How does a helical protein grip a surface where charged, polar and greasy groups lie side by side? Each charge it covers needs a partner to make up for lost water, and each nonpolar patch needs a side chain that fits. That is the problem posed by this site on a lipocalin-like domain-containing protein from Flavobacteriales.

Target sequence: MKKLNILLVVLITLLSCSSNNESPLINYEGKWVLTQMRESIPNSETTGSEMEWQEFYILNADGTFKKSRERNGIITELFGTYTLLSSSNENLLELTYNSESDIIGSCYSNLNEGMYFQSENILFSNWEQCDGPGLKYKKVN

Starting minibinder, 94 residues: PQFVRDFRQELRRLQQREQRIRQQQRQNQQQLRQVRREQRQAPHSSSRERRRLQQEEDALLDFRDRLQPRARFNLRQQRQLRQQFLRQLLQWLQ

The two are predicted to dock like this:
């Protein structure tokens, strides 16, 4: 009986030592709120109520998302799907929208927007790379 | 054909953006050199002035780092545009 209990403990500890090939990635699902805007000049950052609009994304576990922008009292909401791309240097987010809108920060087409994670809690839009504004989002719970 | 005119127009637009990015890079480098010269000349007793200059340098370095991905992205768009044009041209010629 003691030898069986020792064997069970050893088996449990061995199972706990099994390694997963997949490292934990950024926990992306949840709400990402726009916290900073910047223009194509130094020292142009705005935050909070000084920003030209308010905005957030909700990334769902099923690969869908919502984008919501409030500007001048008008709320515009868009929906779509997203994919994540990881490379040795970058964690990228690719959004595909369901419909055309002027709130899509697209560098290539009206329905696609690229973004990148600077850290597990900080997300930037790629729109700045093609003459759009610099948009920084922070994850909220 | 229309796809040739569209290609020329879009390529010119991307090349003009490239020129603007390179000009911003040159101006940013000139401003960095000026701030660093002023930092070397600032008296030790001027702690407010030295903090101001450090904040200026930090902003210019951040802007330099923002310009590099914009330059790379522009060149990628030009490559993609030329590849698309070649495919359209080969299809048109068959």

Every structure and binding outcome here is computed, not measured. Replacements are always in the binder: positions 17 to 24 lie on its first helix, and those from 59 onward on its second. Each variant is compared with the reference, the best design so far, and is discarded unless it improves on it.

## Arg70Lys + Arg76Gln

Arg70 lies against target Glu128 and Gln129 and forms a salt bridge with Asp131, while Arg76 has no steady partner. When both are replaced, contact with the target should persist about unchanged. Lys70 keeps Gln129 and hydrogen-bonds to target Ser40, perhaps offsetting the lost bridge, and Gln76 only grazes target Tyr108.

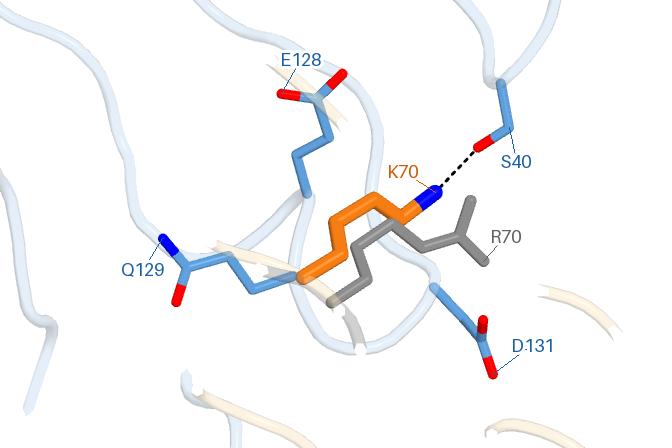
Arg70Lys near target Ser40, Glu128, Gln129 and Asp131, with the old side chain gray, the new one orange and target residues blue. The close-ups each come from a single predicted structure, whose polar contacts are dashed; only those that persist from model to model count as bonds in the text.

## Gln24Asn

Gln24 just brushes target Ser40. Predicted binding with Gln24Asn worsens, and no reliable pose emerges. Asparagine is one carbon shorter and may fall short of the serine, though so faint a contact hardly explains the loss.

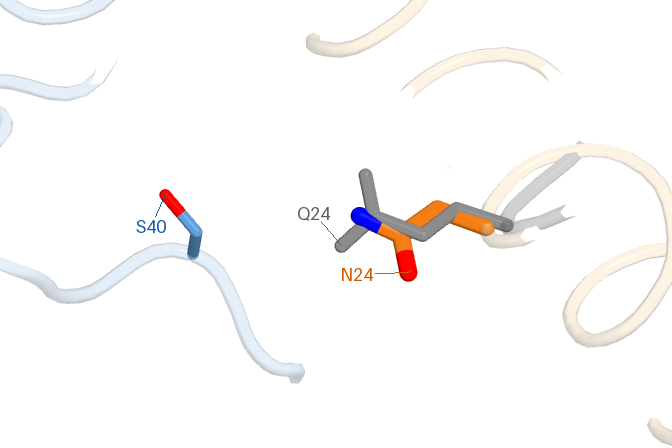
Gln24Asn near target Ser40.

## Arg70Asp

Arg70 holds its positive charge between target Glu128 and Asp131. Per the model, binding after Arg70Asp moves downward, and the binder's placement becomes uncertain. A carboxylate here is probably repelled by both acids.

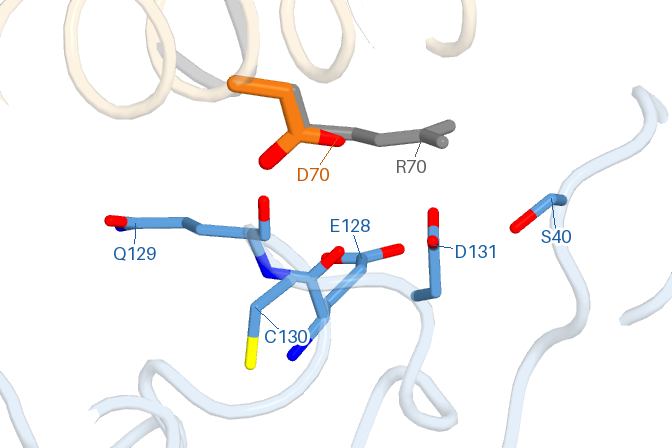
Arg70Asp, overlaid on the reference pose, near target Glu128, Gln129 and Asp131.

## Arg66Met + Gln80Lys

Arg66 rests against target Arg38 despite their like charges, hydrogen-bonds to the Glu39 backbone and pairs with Glu128. Gln80 hydrogen-bonds to target Tyr108. As I read the prediction, this pair is a loss for binding, with no dependable pose. Methionine cannot supply arginine's polar bonds, although Lys80 may share the blame.

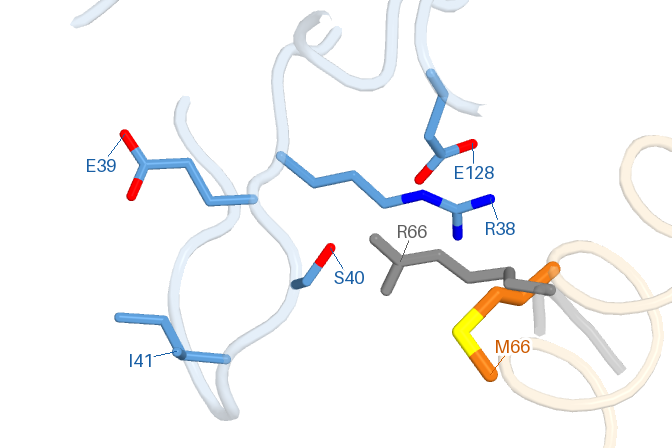
Arg66Met near target Arg38, Glu39 and Glu128.

## Ile21Val + Pro69Tyr

Ile21 has no lasting target contact, and Pro69 only skims target Gln129. The model suggests that this pair favors complex formation, so it becomes the reference. Tyr69 packs against target Tyr116 and Gln129 and hydrogen-bonds to Asn126. Binder Arg70 gains a bridge to Glu128, and binder Phe73 trades Tyr108 for Asn126.

Val21 still has no partner, making tyrosine the likelier cause. It adds a broad contact surface, and removing proline may also steady the helix.

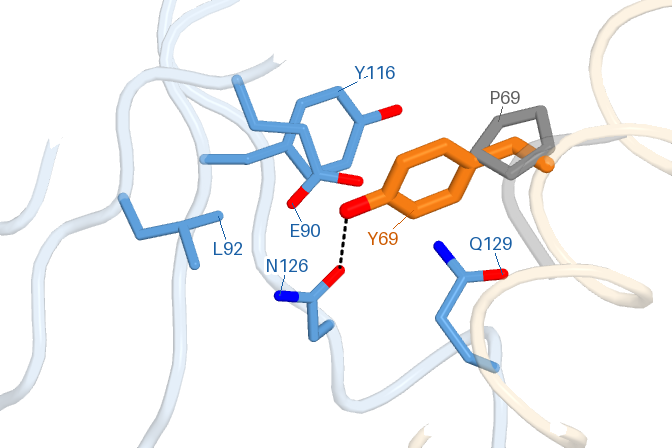
Pro69Tyr, with the old binder overlaid on the new pose, near target Tyr116, Asn126 and Gln129.

## Arg17Leu + Leu93Thr

Arg17 lies on target Cys130 and pairs with Asp131, whereas Leu93 makes no stable contact. With these replacements, the modelled interaction should weaken sharply. No convincing complex forms, plausibly because leucine cannot pair with the aspartate, though Thr93 could also destabilize the helix.

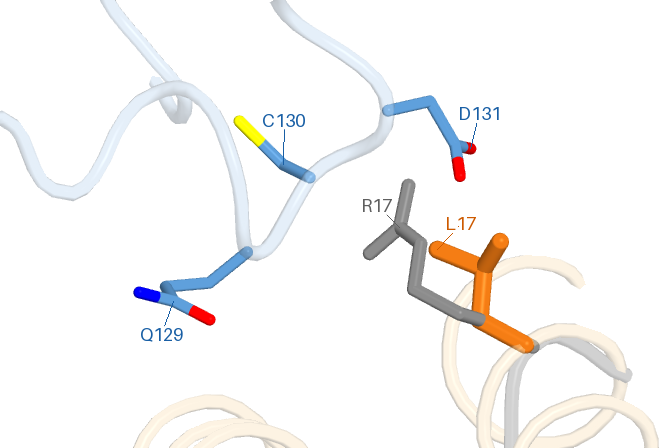
Arg17Leu, overlaid on the reference pose, near target Cys130 and Asp131.

## Arg66Lys + Phe73Ala

Arg66 engages target Arg38, Glu39 and Glu128, and Phe73 covers Cys107, Asn126 and Gln129. Predicted binding with this pair worsens greatly, leaving the pose unresolved. Lysine keeps the charge but lacks arginine's flat, multiply bonding tip, and alanine removes a whole ring. Either could be responsible.

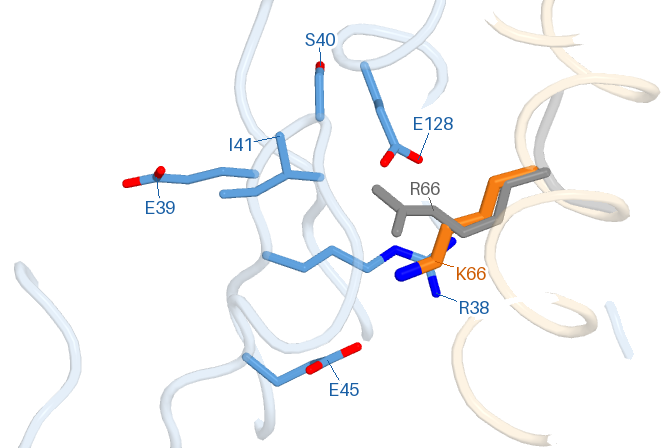
Arg66Lys, overlaid on the reference pose, near target Arg38, Glu39 and Glu128.

## Arg17Ala + Arg70Glu

These arginines form salt bridges with target Asp131 and Glu128, respectively. Per the model, binding moves steeply downward, and the binder finds no settled position. The variant removes two positive charges and adds a negative one beside an acidic patch, probably turning attraction into repulsion.

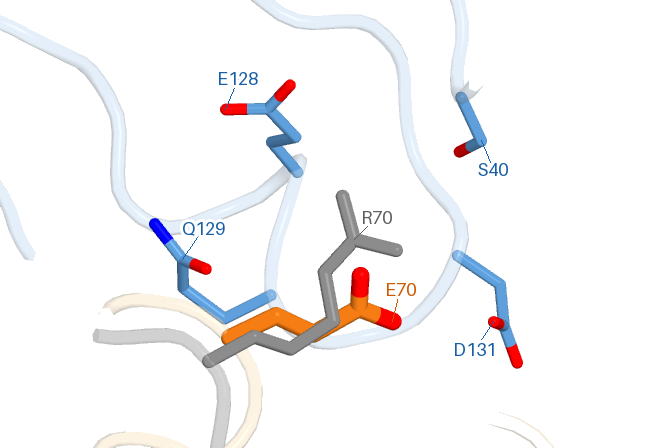
Arg70Glu, overlaid on the reference pose, near target Glu128, Gln129 and Asp131.

## Gln80Glu

In the current reference, Gln80 only brushes target Tyr108. I read Gln80Glu as a non-event for predicted binding. Glu80 has no steady partner, so its charge probably stays in water at the rim.

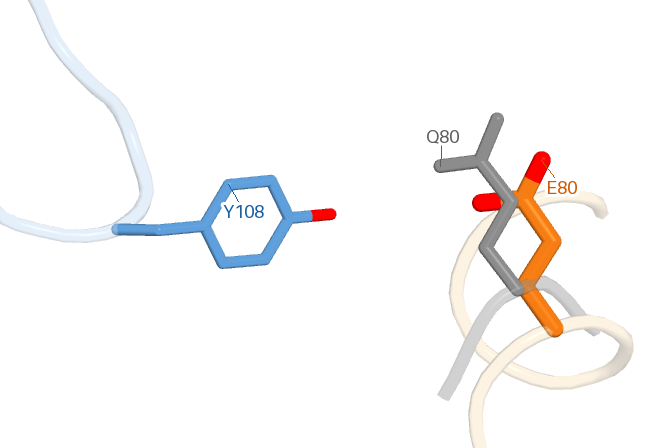
Gln80Glu near target Tyr108.

## Ala59Leu + Phe63Tyr

Ala59 skims target Pro42 and Asn43, and Phe63 sits on the loop formed by Ser40, Ile41 and Pro42. Computationally, this pair likely disfavors complex formation. The pose shifts: Tyr63 leaves the loop for target Arg38, and Leu59 grazes Asn43 and Glu45. Binder Arg66 gains target Phe124 but loses its Glu39 bond, and binder Phe73 loses Cys107. The added bulk at either position may not fit against the loop.

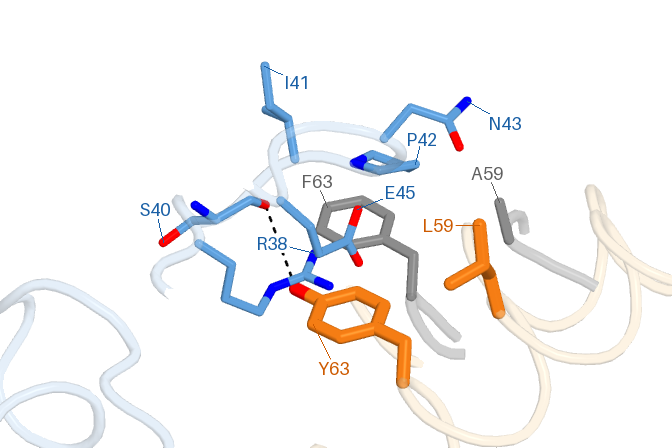
Ala59Leu + Phe63Tyr near target Arg38, Ser40, Ile41, Pro42 and Asn43.

## Phe73Met + Arg76Tyr

Phe73 covers target Cys107, Asn126 and Gln129, and Arg76 now pairs with target Glu90. When both are replaced, the computed interaction should weaken severely. No trustworthy pose remains. Flexible methionine may substitute poorly for a flat ring, and tyrosine cannot form the salt bridge.

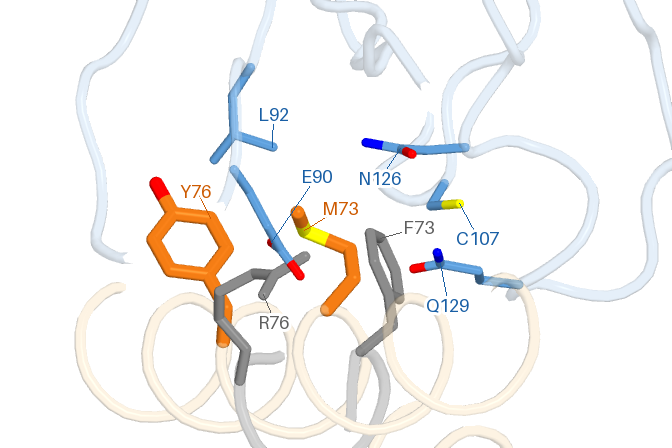
Phe73Met + Arg76Tyr near target Glu90, Cys107, Asn126 and Gln129.

## Phe63Leu + Tyr69Phe

Phe63 lies on the target's Ser40 to Pro42 loop, while Tyr69 contacts Tyr116, Gln129 and Asn126. Predicted binding with this pair worsens markedly, and the docking becomes unreliable. Both replacements look conservative, yet one removes a ring and the other a hydrogen-bonding hydroxyl. Their effects cannot be separated.

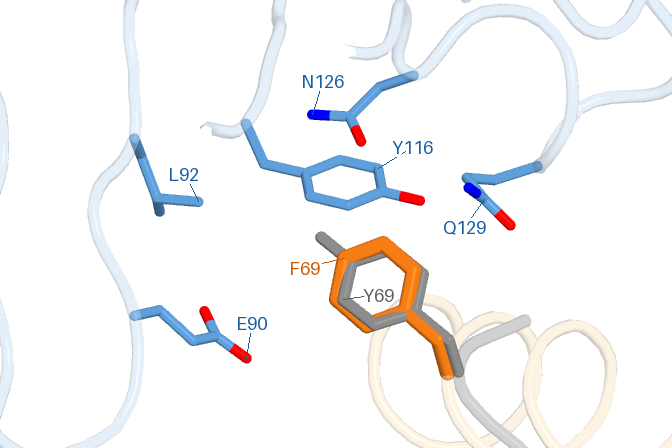
Tyr69Phe near target Tyr116, Asn126 and Gln129.

## Leu60Phe

Leu60 makes only glancing contact with target Pro42. Per the model, binding after Leu60Phe moves upward, and this variant becomes the reference. Phe60 packs on the proline, binder Gln24 gains a hydrogen bond to Ser40, and binder Phe73 reaches Cys130. Aromatic faces stack well on proline rings, which probably seats the binder more snugly.

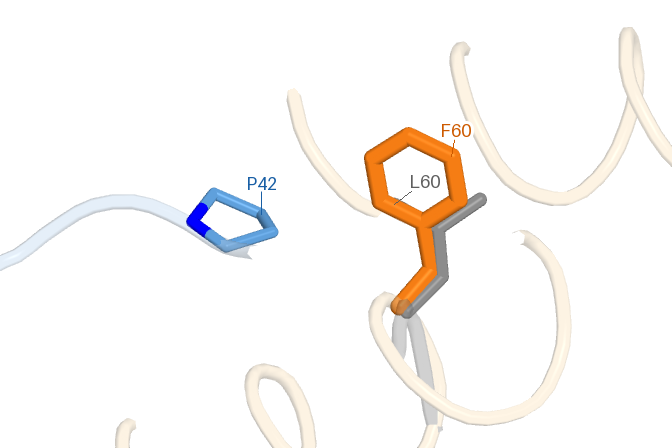
Leu60Phe near target Pro42.

## Gln24Lys + Tyr69Lys

Gln24 hydrogen-bonds to target Ser40. Tyr69 packs on target Tyr116 and Gln129, with its hydrogen bond now going to Glu90. To my eye, the prediction makes this pair a loss for binding. Lys24 still bonds to Ser40, while Lys69 keeps the packing partners but loses Glu90. Binder residue 70 gains a backbone bond to Gln129, and Phe73 slips off Cys130. The missing tyrosine ring is the likelier cost.

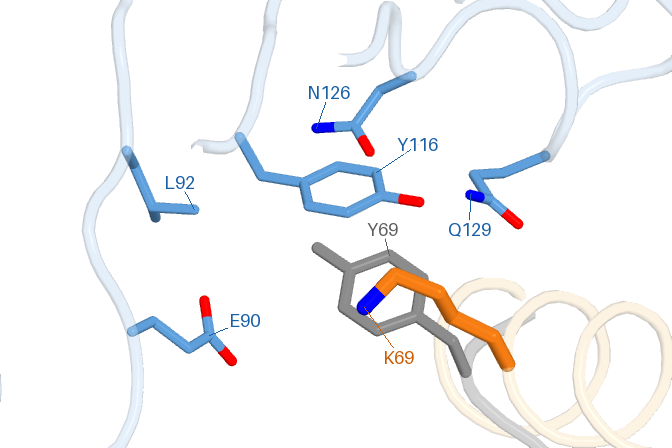
Tyr69Lys near target Glu90, Tyr116 and Gln129.

## Arg20His + Phe73Tyr

Arg20 pairs with target Asp131, and Phe73 touches Cys107, Asn126, Gln129 and Cys130. In the model, this pair likely disfavors complex formation. His20, shorter and mostly neutral, loses the aspartate. Tyr73 loses both cysteines, perhaps because its hydroxyl suits their nonpolar surface poorly.

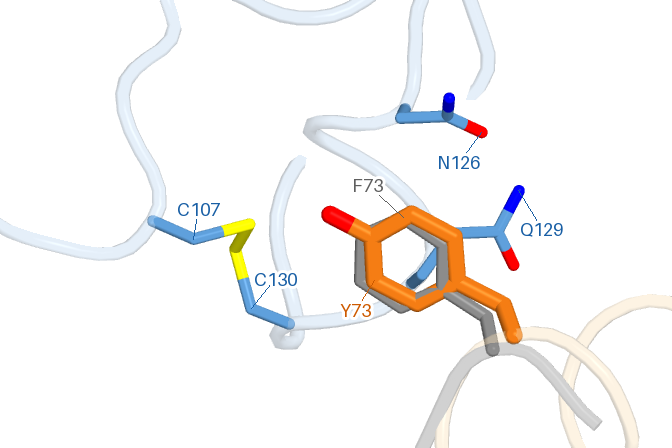
Phe73Tyr near target Cys107, Asn126, Gln129 and Cys130.

## Ala59Leu + Gln77Ser

Ala59 grazes target Pro42 and Asn43, and Gln77 hydrogen-bonds to target Tyr108. With this pair applied, the predicted grip should weaken considerably. Leu59 packs on Asn43, but Ser77 scarcely reaches the tyrosine. Binder Gln24 also loses Ser40, and Phe73 loses Cys130. Serine seems too short, though Leu59, present in two losing variants, may also displace the binder.

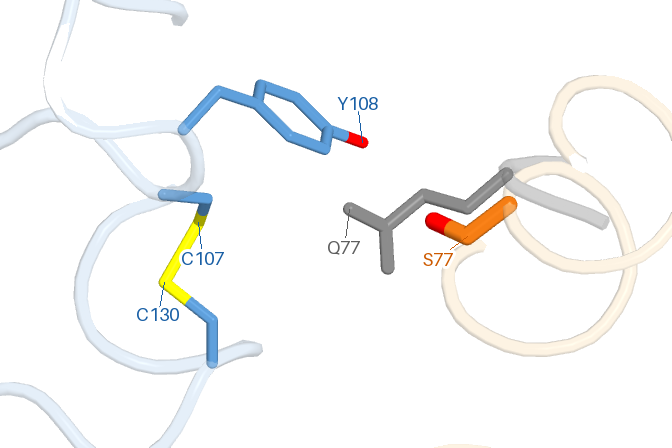
Gln77Ser near target Cys107, Tyr108 and Cys130.

## Arg70Lys + Arg76Lys

Arg70 now hydrogen-bonds to target Ser40 and Gln129 and pairs with Glu128, while Arg76 pairs with Glu90. Predicted binding with the two lysines improves, making this the reference. Lys70 rests on Gln129 and pairs with Asp131, Lys76 keeps Glu90, and binder Phe73 loses Cys130. Both charges survive, but the contacts do not explain the gain.

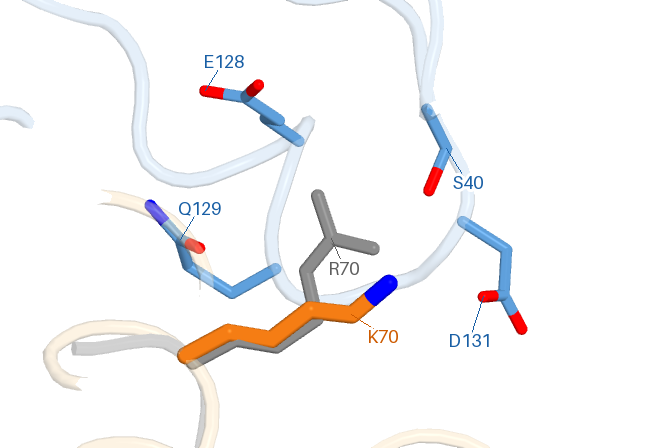
Arg70Lys near target Ser40, Glu128, Gln129 and Asp131.

## Tyr69Lys + Lys76Gln

Tyr69 and Lys76 both bond to target Glu90, and the tyrosine also packs on Tyr116 and Gln129. Per the model, binding after these replacements moves downward. Lys69 takes over the salt bridge and keeps the packing partners, while Gln76 has no steady contact. Moving the charge apparently does not make up for losing a ring and one of the partners of Glu90.

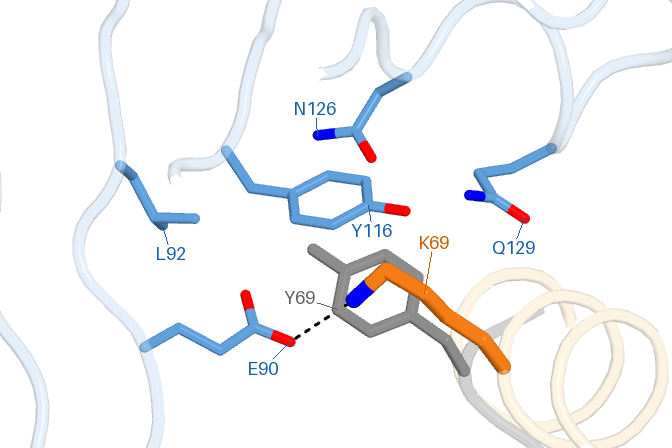
Tyr69Lys near target Glu90, Tyr116 and Gln129.

## Arg66Ile + Arg79Gln

Arg66 still engages target Arg38, Glu39 and Glu128, and Arg79 has no regular partner. I take this pair to be a predicted loss for binding. Ile66 keeps only the packing on Arg38, Gln79 stays free, and binder Lys70 loses Asp131. Like-charge contacts with target Arg38 and Glu45 disappear, but the lost polar bonds probably matter more.

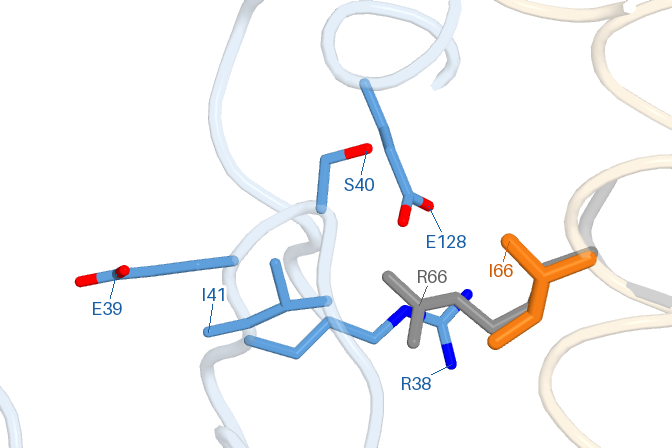
Arg66Ile near target Arg38, Glu39 and Glu128.

## What the target asks for

The best design carries Ile21Val + Leu60Phe + Pro69Tyr + Arg70Lys + Arg76Lys. It is predicted to bind far better than the start, through a confidently modelled interface.

Final sequence: PQFVRDFRQELRRLQQREQRVRQQQRQNQQQLRQVRREQRQAPHSSSRERRRLQQEEDAFLDFRDRLQYKARFNLKQQRQLRQQFLRQLLQWLQ

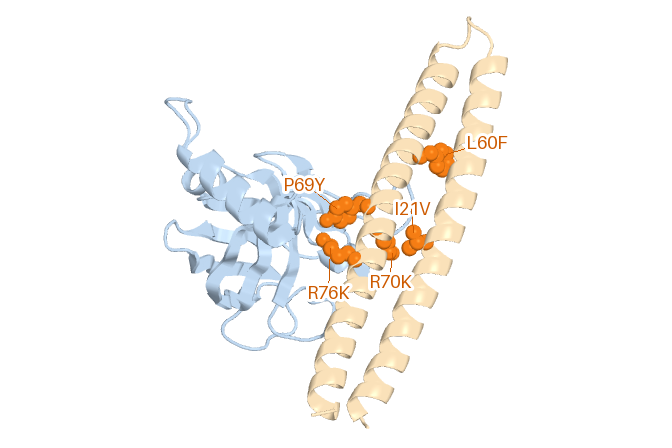
The final complex, with the target pale blue, the binder pale orange and side chains that differ from the start as orange spheres.

The predictions favor positive side chains facing the target's acids: binder Arg17, Arg20 and Lys70 at Asp131, Arg66 at Glu128, and Lys76 at Glu90. They also favor rings, with binder Phe60 and Phe63 on the loop around target Pro42, Tyr69 against Tyr116 and Gln129, and Phe73 over Asn126 and Gln129. Binder Gln24 and Gln77 supply polar side chains long enough to reach target Ser40 and Tyr108.

The predictions disfavor an acid at binder position 70 and a shorter amide at 24. With less certainty, because these replacements come in pairs, they argue against adding bulk at 59, shortening Gln77, or replacing Arg17, Arg20, Arg66 or the rings at 63, 69 and 73, even with close chemical relatives.